Scientist: The target is an HTH arsR-type domain-containing protein from Actinomycetes, possibly just one domain of it. Its sequence is: MAGRNLVGPEADALDLGTVFRALGDEHRRSVMTELAADRSDSERGCNSFDLPISKQTQTHHFRVLREAGLIDEIDYGNRKGIRLRRADIEKRFPGLLALLGAGPPADTAPR

The starting design is a 77-residue helical minibinder: SEESKELLRKGFKMMMEILNYADKADDSIKEFFDELESKGLEEMIRFENGEISDEEFEEKMEEFEEEFKEIIELSKQ

Here is the predicted structure of the unmutated complex.
Amino acid sequence: MAGRNLVGPEADALDLGTVFRALGDEHRRSVMTELAADRSDSERGCNSFDLPISKQTQTHHFRVLREAGLIDEIDYGNRKGIRLRRADIEKRFPGLLALLGAGPPADTAPR
Amino acid sequence: SEESKELLRKGFKMMMEILNYADKADDSIKEFFDELESKGLEEMIRFENGEISDEEFEEKMEEFEEEFKEIIELSKQ
């Protein structure tokens, strides 16, 4: 039984402003960092991310990432799958995923 | 052009650094980082749309880098 891809922008319509606004939230960046680091680009369940936020907020964050063109969301009815749109992002914004996958720079603990 | 693409990638890097610093900053300092991020994004959009030249964008990036350093110094006080 196949899931249904939820609507997102076409590959050639990824917008710089929309993408960076989507990356403005630390939890959305955390999701993207995990996805970028996993070169298999395997589909993950929405519940597989360990984020310190409500399920309602998490659902909102995935919608923002999908509408920015950063992920595919696949709706199976009672659950959703998440997959990185790596090829589309690399084509439109070469190098962006490498910056995300490296993670935040090392930081000294604040005193 | 390849030079324009490289400049844009430098912009991506600076924006990611600003966002990472903002995540760790006190609320008052975070406001300064957020404002800088918003200004930087606007200039990258103008650059990508061809509204400013490579040279103008480089000048803007230098100005943003100076402001970024000033906010970092402020965060240490």

Where does it sit on the target?

Colleague: Its first two helices cover a largely hydrophobic surface that includes target L16, F20, F93, L96 and L99, bordered by charged E26, R29 and R92. All the structures and binding outcomes here are computed estimates, and none has been measured.

Scientist: The first trial is E48P. In the binder's second helix, E48 rests against target L16 and forms a salt bridge with target R92. What happens?

Colleague: The variant is predicted to bind far more weakly than the start, and it cannot be placed reliably on the target. Proline lacks the backbone hydrogen a helix needs, so it probably distorts this stretch of the interface.

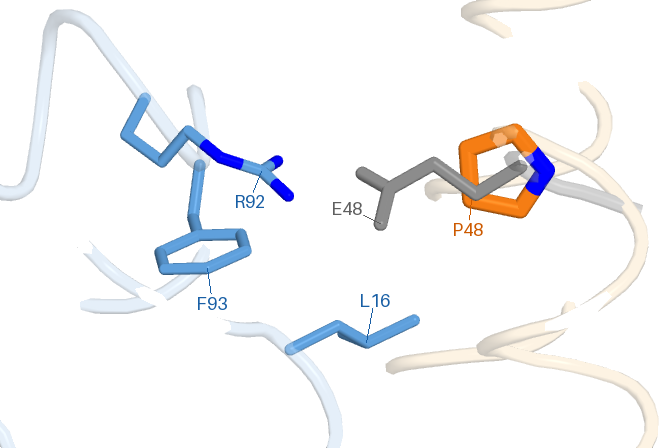
E48P is overlaid on the earlier design's pose, with the old side chain gray, the new one orange and target L16, R92 and F93 blue. These views use one predicted model apiece and draw its polar contacts as dashes; some don't hold up in repeat predictions, and the text doesn't count them.

Scientist: What about F12L+K24A+M44I? Binder F12 touches target L16, F20, F93 and L96, M44 touches target F20, and K24 has no steady partner.

Colleague: This is predicted to bind more weakly than the start. Binder L12 loses target F93 and L96, I44 only grazes target L16, and A24 stays uninvolved. Shorter side chains may fill the hydrophobic surface less well, though no single replacement can be blamed.

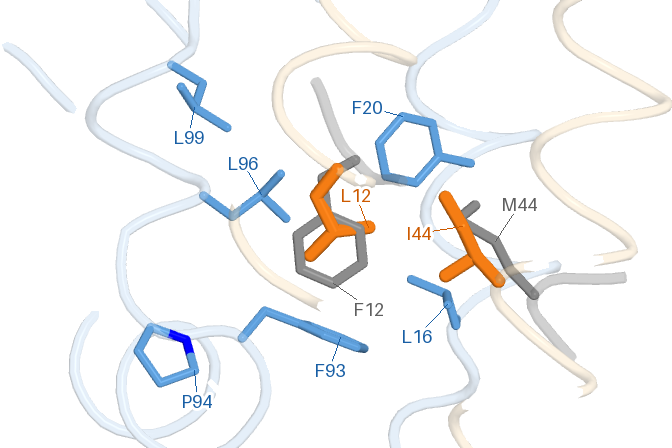
F12L and M44I are shown with target L16, F20, F93 and L96.

Scientist: Binder I45 lies against target L16. How does I45R fare?

Colleague: Predicted binding is weaker than for the start. The arginine hardly reaches target L16, and binder E48 loses its contact there too. A charged side chain probably suits this nonpolar spot poorly.

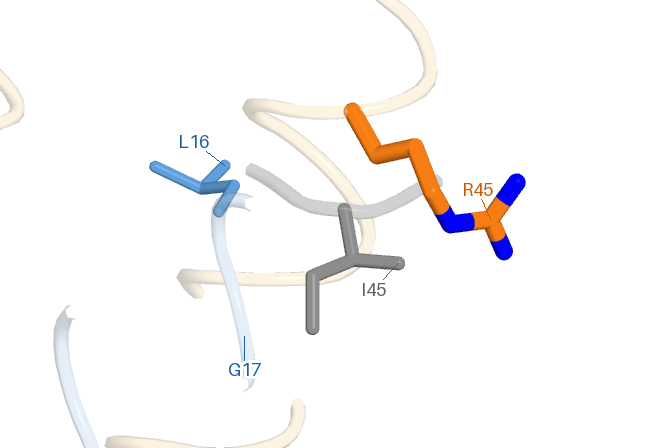
I45R appears beside target L16 and G17.

Scientist: Binder D23 makes a salt bridge with target R29 but sits near the like charge of target E26. What does D23N do?

Colleague: It is predicted to bind more weakly, so the start remains the best design so far. Asparagine touches and hydrogen-bonds to target E26, but the salt bridge is gone. That attraction seems to outweigh the nearby repulsion.

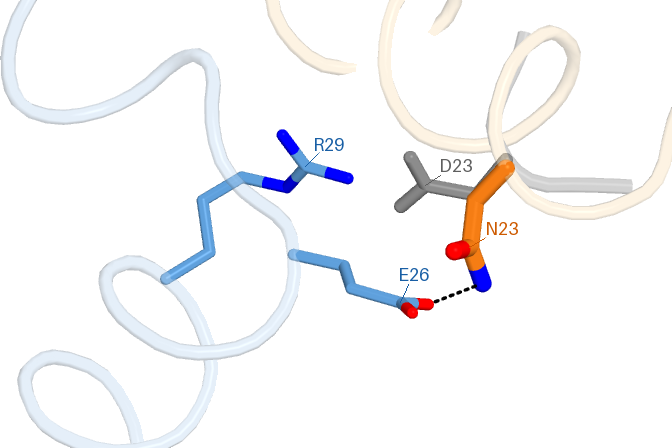
D23N is drawn with target E26 and R29.

Scientist: Next is R9I+M16L+L19F, in the first helix. Binder R9 grazes target P94 and G95, M16 touches target F20, and L19 meets target G24 and R29.

Colleague: This variant is predicted to bind more tightly and becomes the best design so far. Binder I9 lies along target F93, P94, G95, L96 and L99. Binder L16 turns to target L99 and L100, while F19 adds target F20 and L23 to the old contacts. Broader hydrophobic coverage is the likely reason, with the credit belonging to the set.

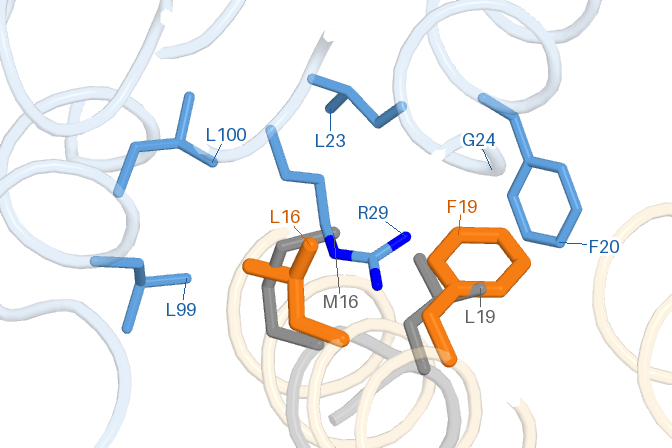
L19F and M16L are shown among target F20, L23, G24, R29, L99 and L100.

Scientist: On that design, what about K13W+L16Y+F19M? Binder K13 touches target L99, and binder L16 and F19 have the contacts you just described.

Colleague: The prediction is weaker binding. Binder W13 and M19 keep their predecessors' partners and Y16 adds target R29 and G103, but binder L8 loses target F93 and I9 loses target L99. Perhaps the bulkier residues shift the helix, or flexible methionine fits less snugly than a ring.

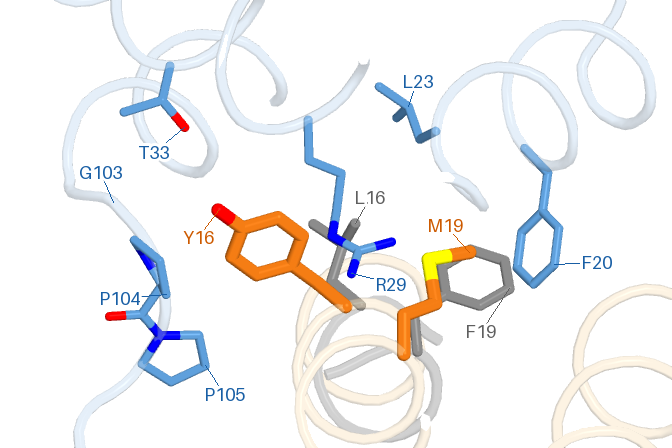
L16Y and F19M appear with target F20, L23, R29 and G103.

Scientist: And E48D, which shortens the binder residue contacting target L16 and R92?

Colleague: Predicted binding is about the same, so E48 stays. Aspartate keeps both the leucine contact and the salt bridge, although binder L41 loses target G17 and I45 loses target L16. Exact length seems unimportant here.

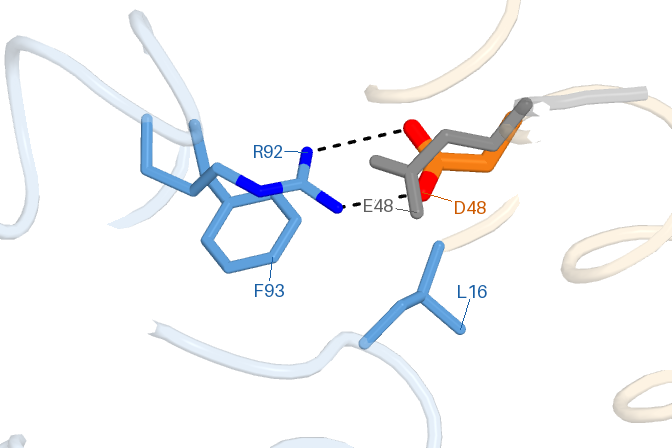
E48D is shown near target L16, R92 and F93.

Scientist: Take L8Q+N20K+D23I. Binder L8 touches target F93, N20 hydrogen-bonds to target R29, and D23 pairs with that same arginine.

Colleague: It is predicted to bind much more weakly than the best design so far, with no trustworthy placement to read contacts from. Plausibly, target R29 loses its polar partners and faces a repelling lysine, while glutamine weakens a hydrophobic contact. These effects cannot be separated.

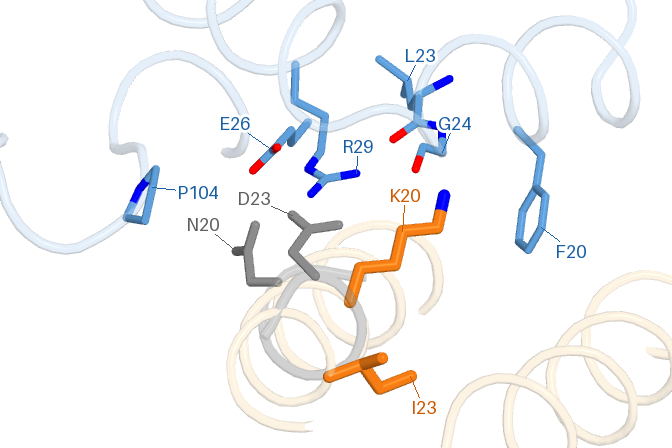
D23I and N20K are overlaid on the earlier design's pose near target E26, R29 and P104.

Scientist: What of K13Y+L41G+E48N? Binder K13 meets target L99, L41 covers target G17 and F20, and E48 contacts target L16 and R92.

Colleague: Far weaker binding is predicted, and the complex has no dependable arrangement. Glycine removes a hydrophobic side chain and tends to loosen helices, making L41G a reasonable suspect, but the other replacements may contribute.

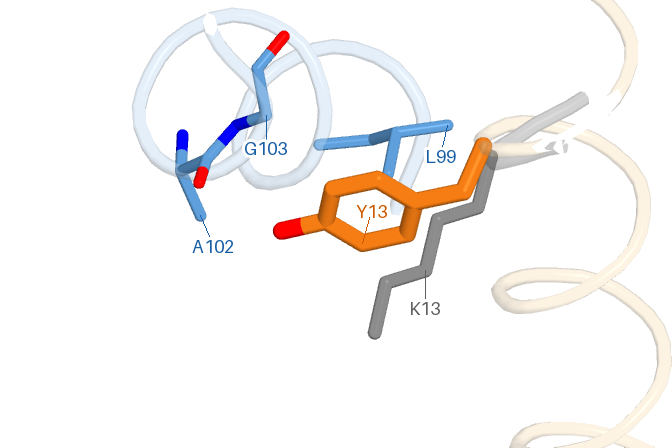
K13Y is drawn with target L99, A102 and G103.

Scientist: Then comes I9Y+L16D+E37M. Binder I9 lies along target F93 through L96 and L99, binder L16 touches target L99 and L100, and E37 brushes target F20.

Colleague: This one is predicted to bind much more weakly, and its position on the target is uncertain. Burying aspartate against leucines would be costly, and tyrosine might crowd the target's loop, but neither is tested alone.

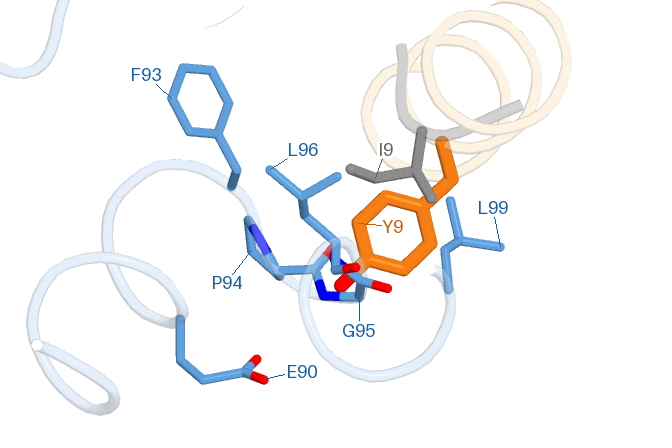
I9Y is overlaid on the earlier design's pose beside target F93, P94, G95, L96 and L99.

Scientist: Binder K5, in the first helix, touches target P94. What does K5P give?

Colleague: It is predicted to bind more tightly, so K5P joins R9I+M16L+L19F in the best design so far. The proline has no steady target contact. Binder F12 regains target F20 and D23 settles against target E26, while L8 loses target F93 and I9 loses target L96 and L99. These shifts do not clearly explain the gain. Proline is generally easier to accommodate near the beginning of a helix, which may distinguish this from E48P.

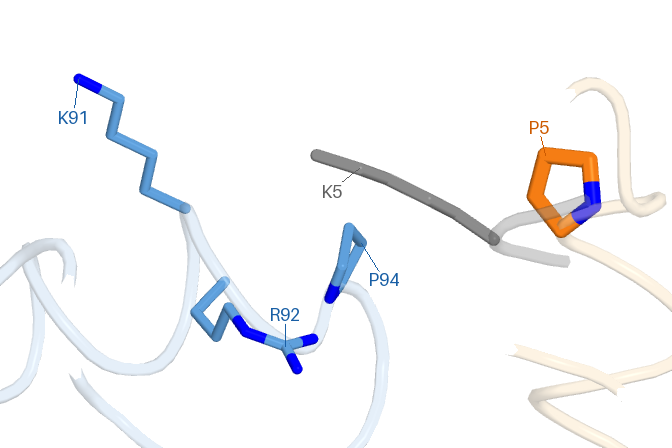
K5P is shown with target K91, R92 and P94.

Scientist: How about I72D? Binder I72, in the third helix, has no lasting contact with the target.

Colleague: The design is predicted to bind more weakly. Aspartate only brushes target A109, which explains little. Replacing a hydrophobic residue with a charge may disturb the binder's own helical packing.

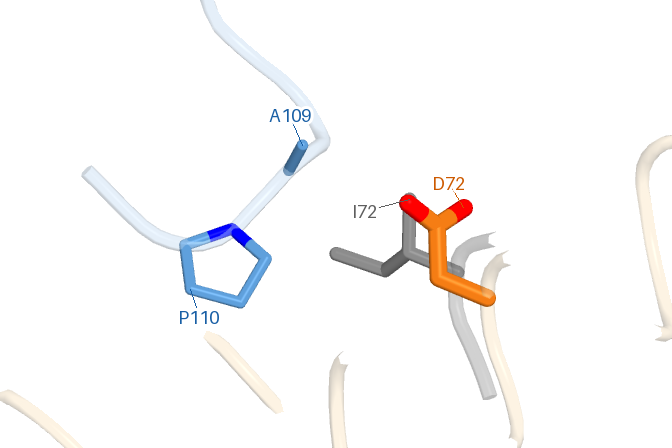
I72D appears near target A109 and P110.

Scientist: Consider M15A+E17M+E48F. Binder M15 touches target F20, E17 has no steady partner, and E48 still meets target L16 and pairs with R92.

Colleague: Predicted binding is essentially unchanged, and the set is not kept. Binder A15 still touches target F20, M17 stays uninvolved, and F48 rests against target L16, R92 and F93. Aromatic packing may make up for the missing salt bridge.

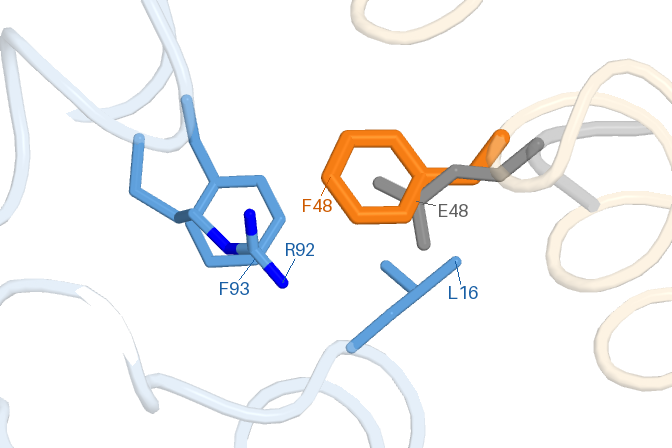
E48F is drawn with target L16, R92 and F93.

Scientist: Binder I45 now contacts target L16 and G17. What happens with I45V?

Colleague: It is predicted to bind about as tightly, so isoleucine stays. Valine only skims those residues. That suggests the earlier trouble with arginine comes from its charge or bulk more than from lost contact.

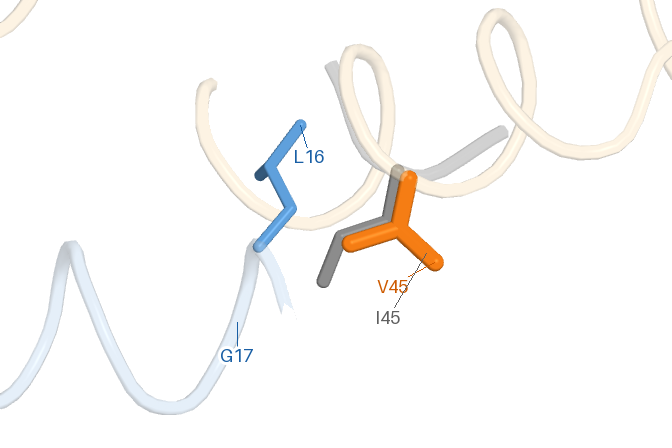
I45V is shown beside target L16 and G17.

Scientist: And Y21W, where the binder's tyrosine has no regular target partner?

Colleague: There is no real change in predicted binding, and tyrosine is retained. Tryptophan touches target T108 and A109 and hydrogen-bonds to the T108 backbone. These residues lie near the end of the chain, which may be too mobile to offer much.

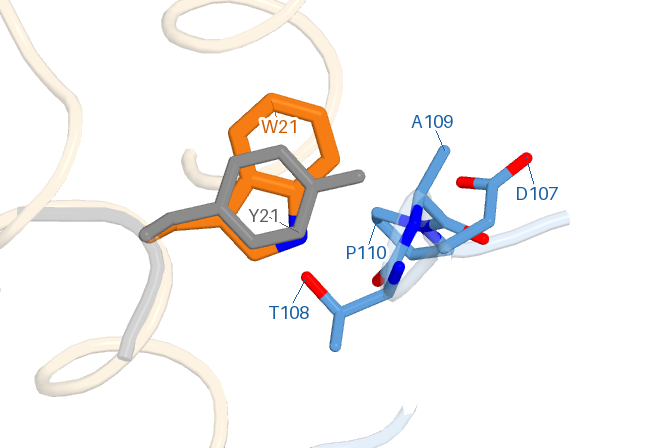
Y21W appears with target D107, T108, A109 and P110.

Scientist: E48R reverses the charge of the binder residue that touches target L16 and pairs with target R92. What follows?

Colleague: Predicted binding stays about level, and E48 remains. Arginine lies against target L16 and F93 and hydrogen-bonds to the backbone of target R92, despite their like charges. These contacts may compensate, and the salt bridge appears dispensable.

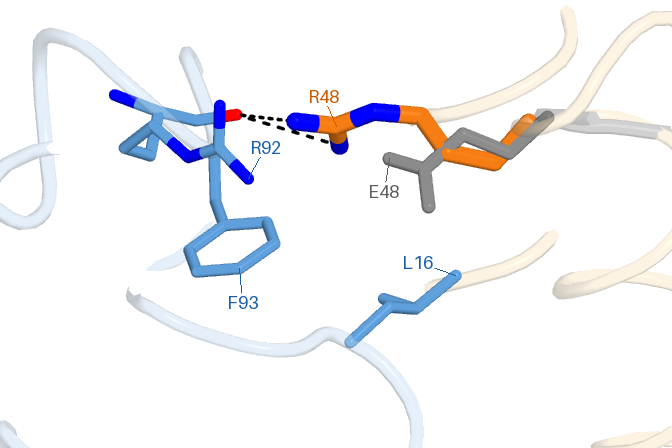
E48R is shown among target L16, R92 and F93.

Scientist: Binder L41 covers target G17 and F20. How does L41A do?

Colleague: It is predicted to bind more weakly. Alanine keeps target F20 but loses G17, and binder I9 loses target P94. Leucine's bulk probably fills the space over the target's glycine, which also fits the trial containing L41G.

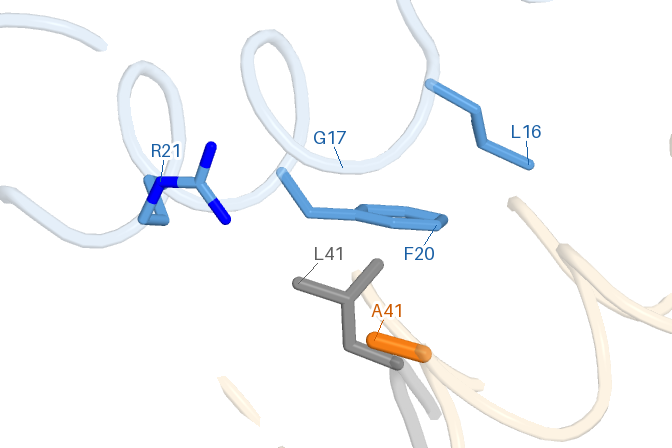
L41A is drawn with target L16, G17, F20 and R21.

Scientist: What about F19N? Binder F19 lies against target F20, L23, G24 and R29.

Colleague: Weaker binding is predicted. Asparagine keeps target G24 and hydrogen-bonds to target R29, but loses F20 and L23, and binder N20 loses its own bond to that arginine. A small polar group apparently cannot replace the ring's hydrophobic coverage.

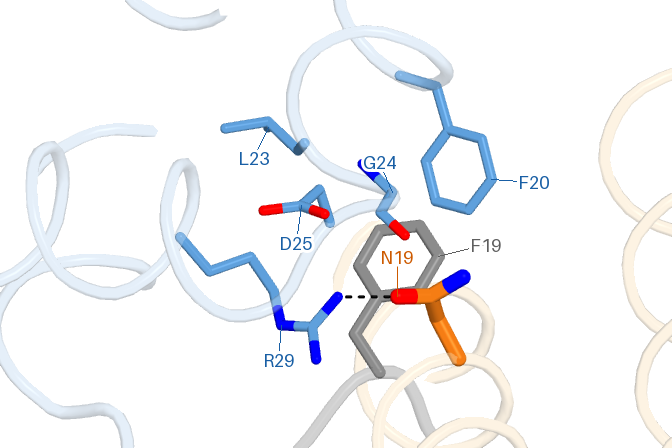
F19N appears with target F20, L23, G24 and R29.

Scientist: Which design is best overall?

Colleague: The one carrying K5P+R9I+M16L+L19F, which has a confidently modelled interface and is predicted to bind far more tightly than the start. Its sequence is: SEESPELLIKGFKMMLEIFNYADKADDSIKEFFDELESKGLEEMIRFENGEISDEEFEEKMEEFEEEFKEIIELSKQ

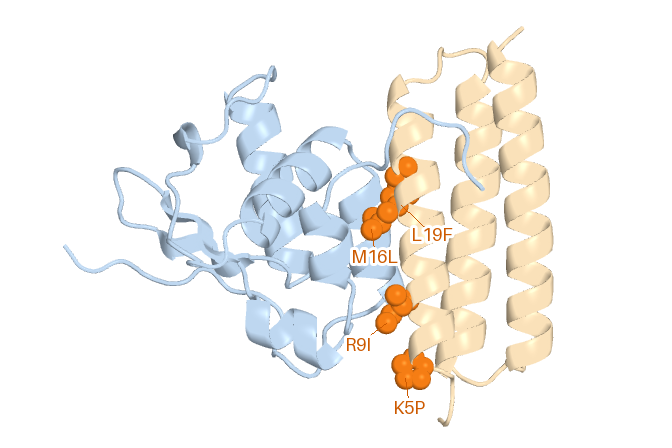
The whole final complex shows the target in pale blue and the binder in pale orange, with side chains that differ from the start as orange spheres.

Scientist: So what does this target want from a binder?

Colleague: The predictions favor a broad hydrophobic face on the binder's first helix: I9 against target P94 and G95, F12 against target F20, F93 and L96, L16 against target L99 and L100, and an aromatic F19 across target F20, L23, G24 and R29. The gain at positions 9, 16 and 19 is seen only as a set. They also favor a negative charge at binder position 23 facing target R29, with N20 hydrogen-bonding alongside, and proline at position 5 for unclear reasons.

On the binder's second helix, they favor a full-sized hydrophobic residue at 41, with M44 nearby on target F20. Position 45 accepts isoleucine or valine, and 48 tolerates acidic, basic or aromatic side chains. The predictions argue against proline at 48, arginine at 45, shrinking 41, neutralizing 23, aspartate at 72, and polar residues on the hydrophobic face.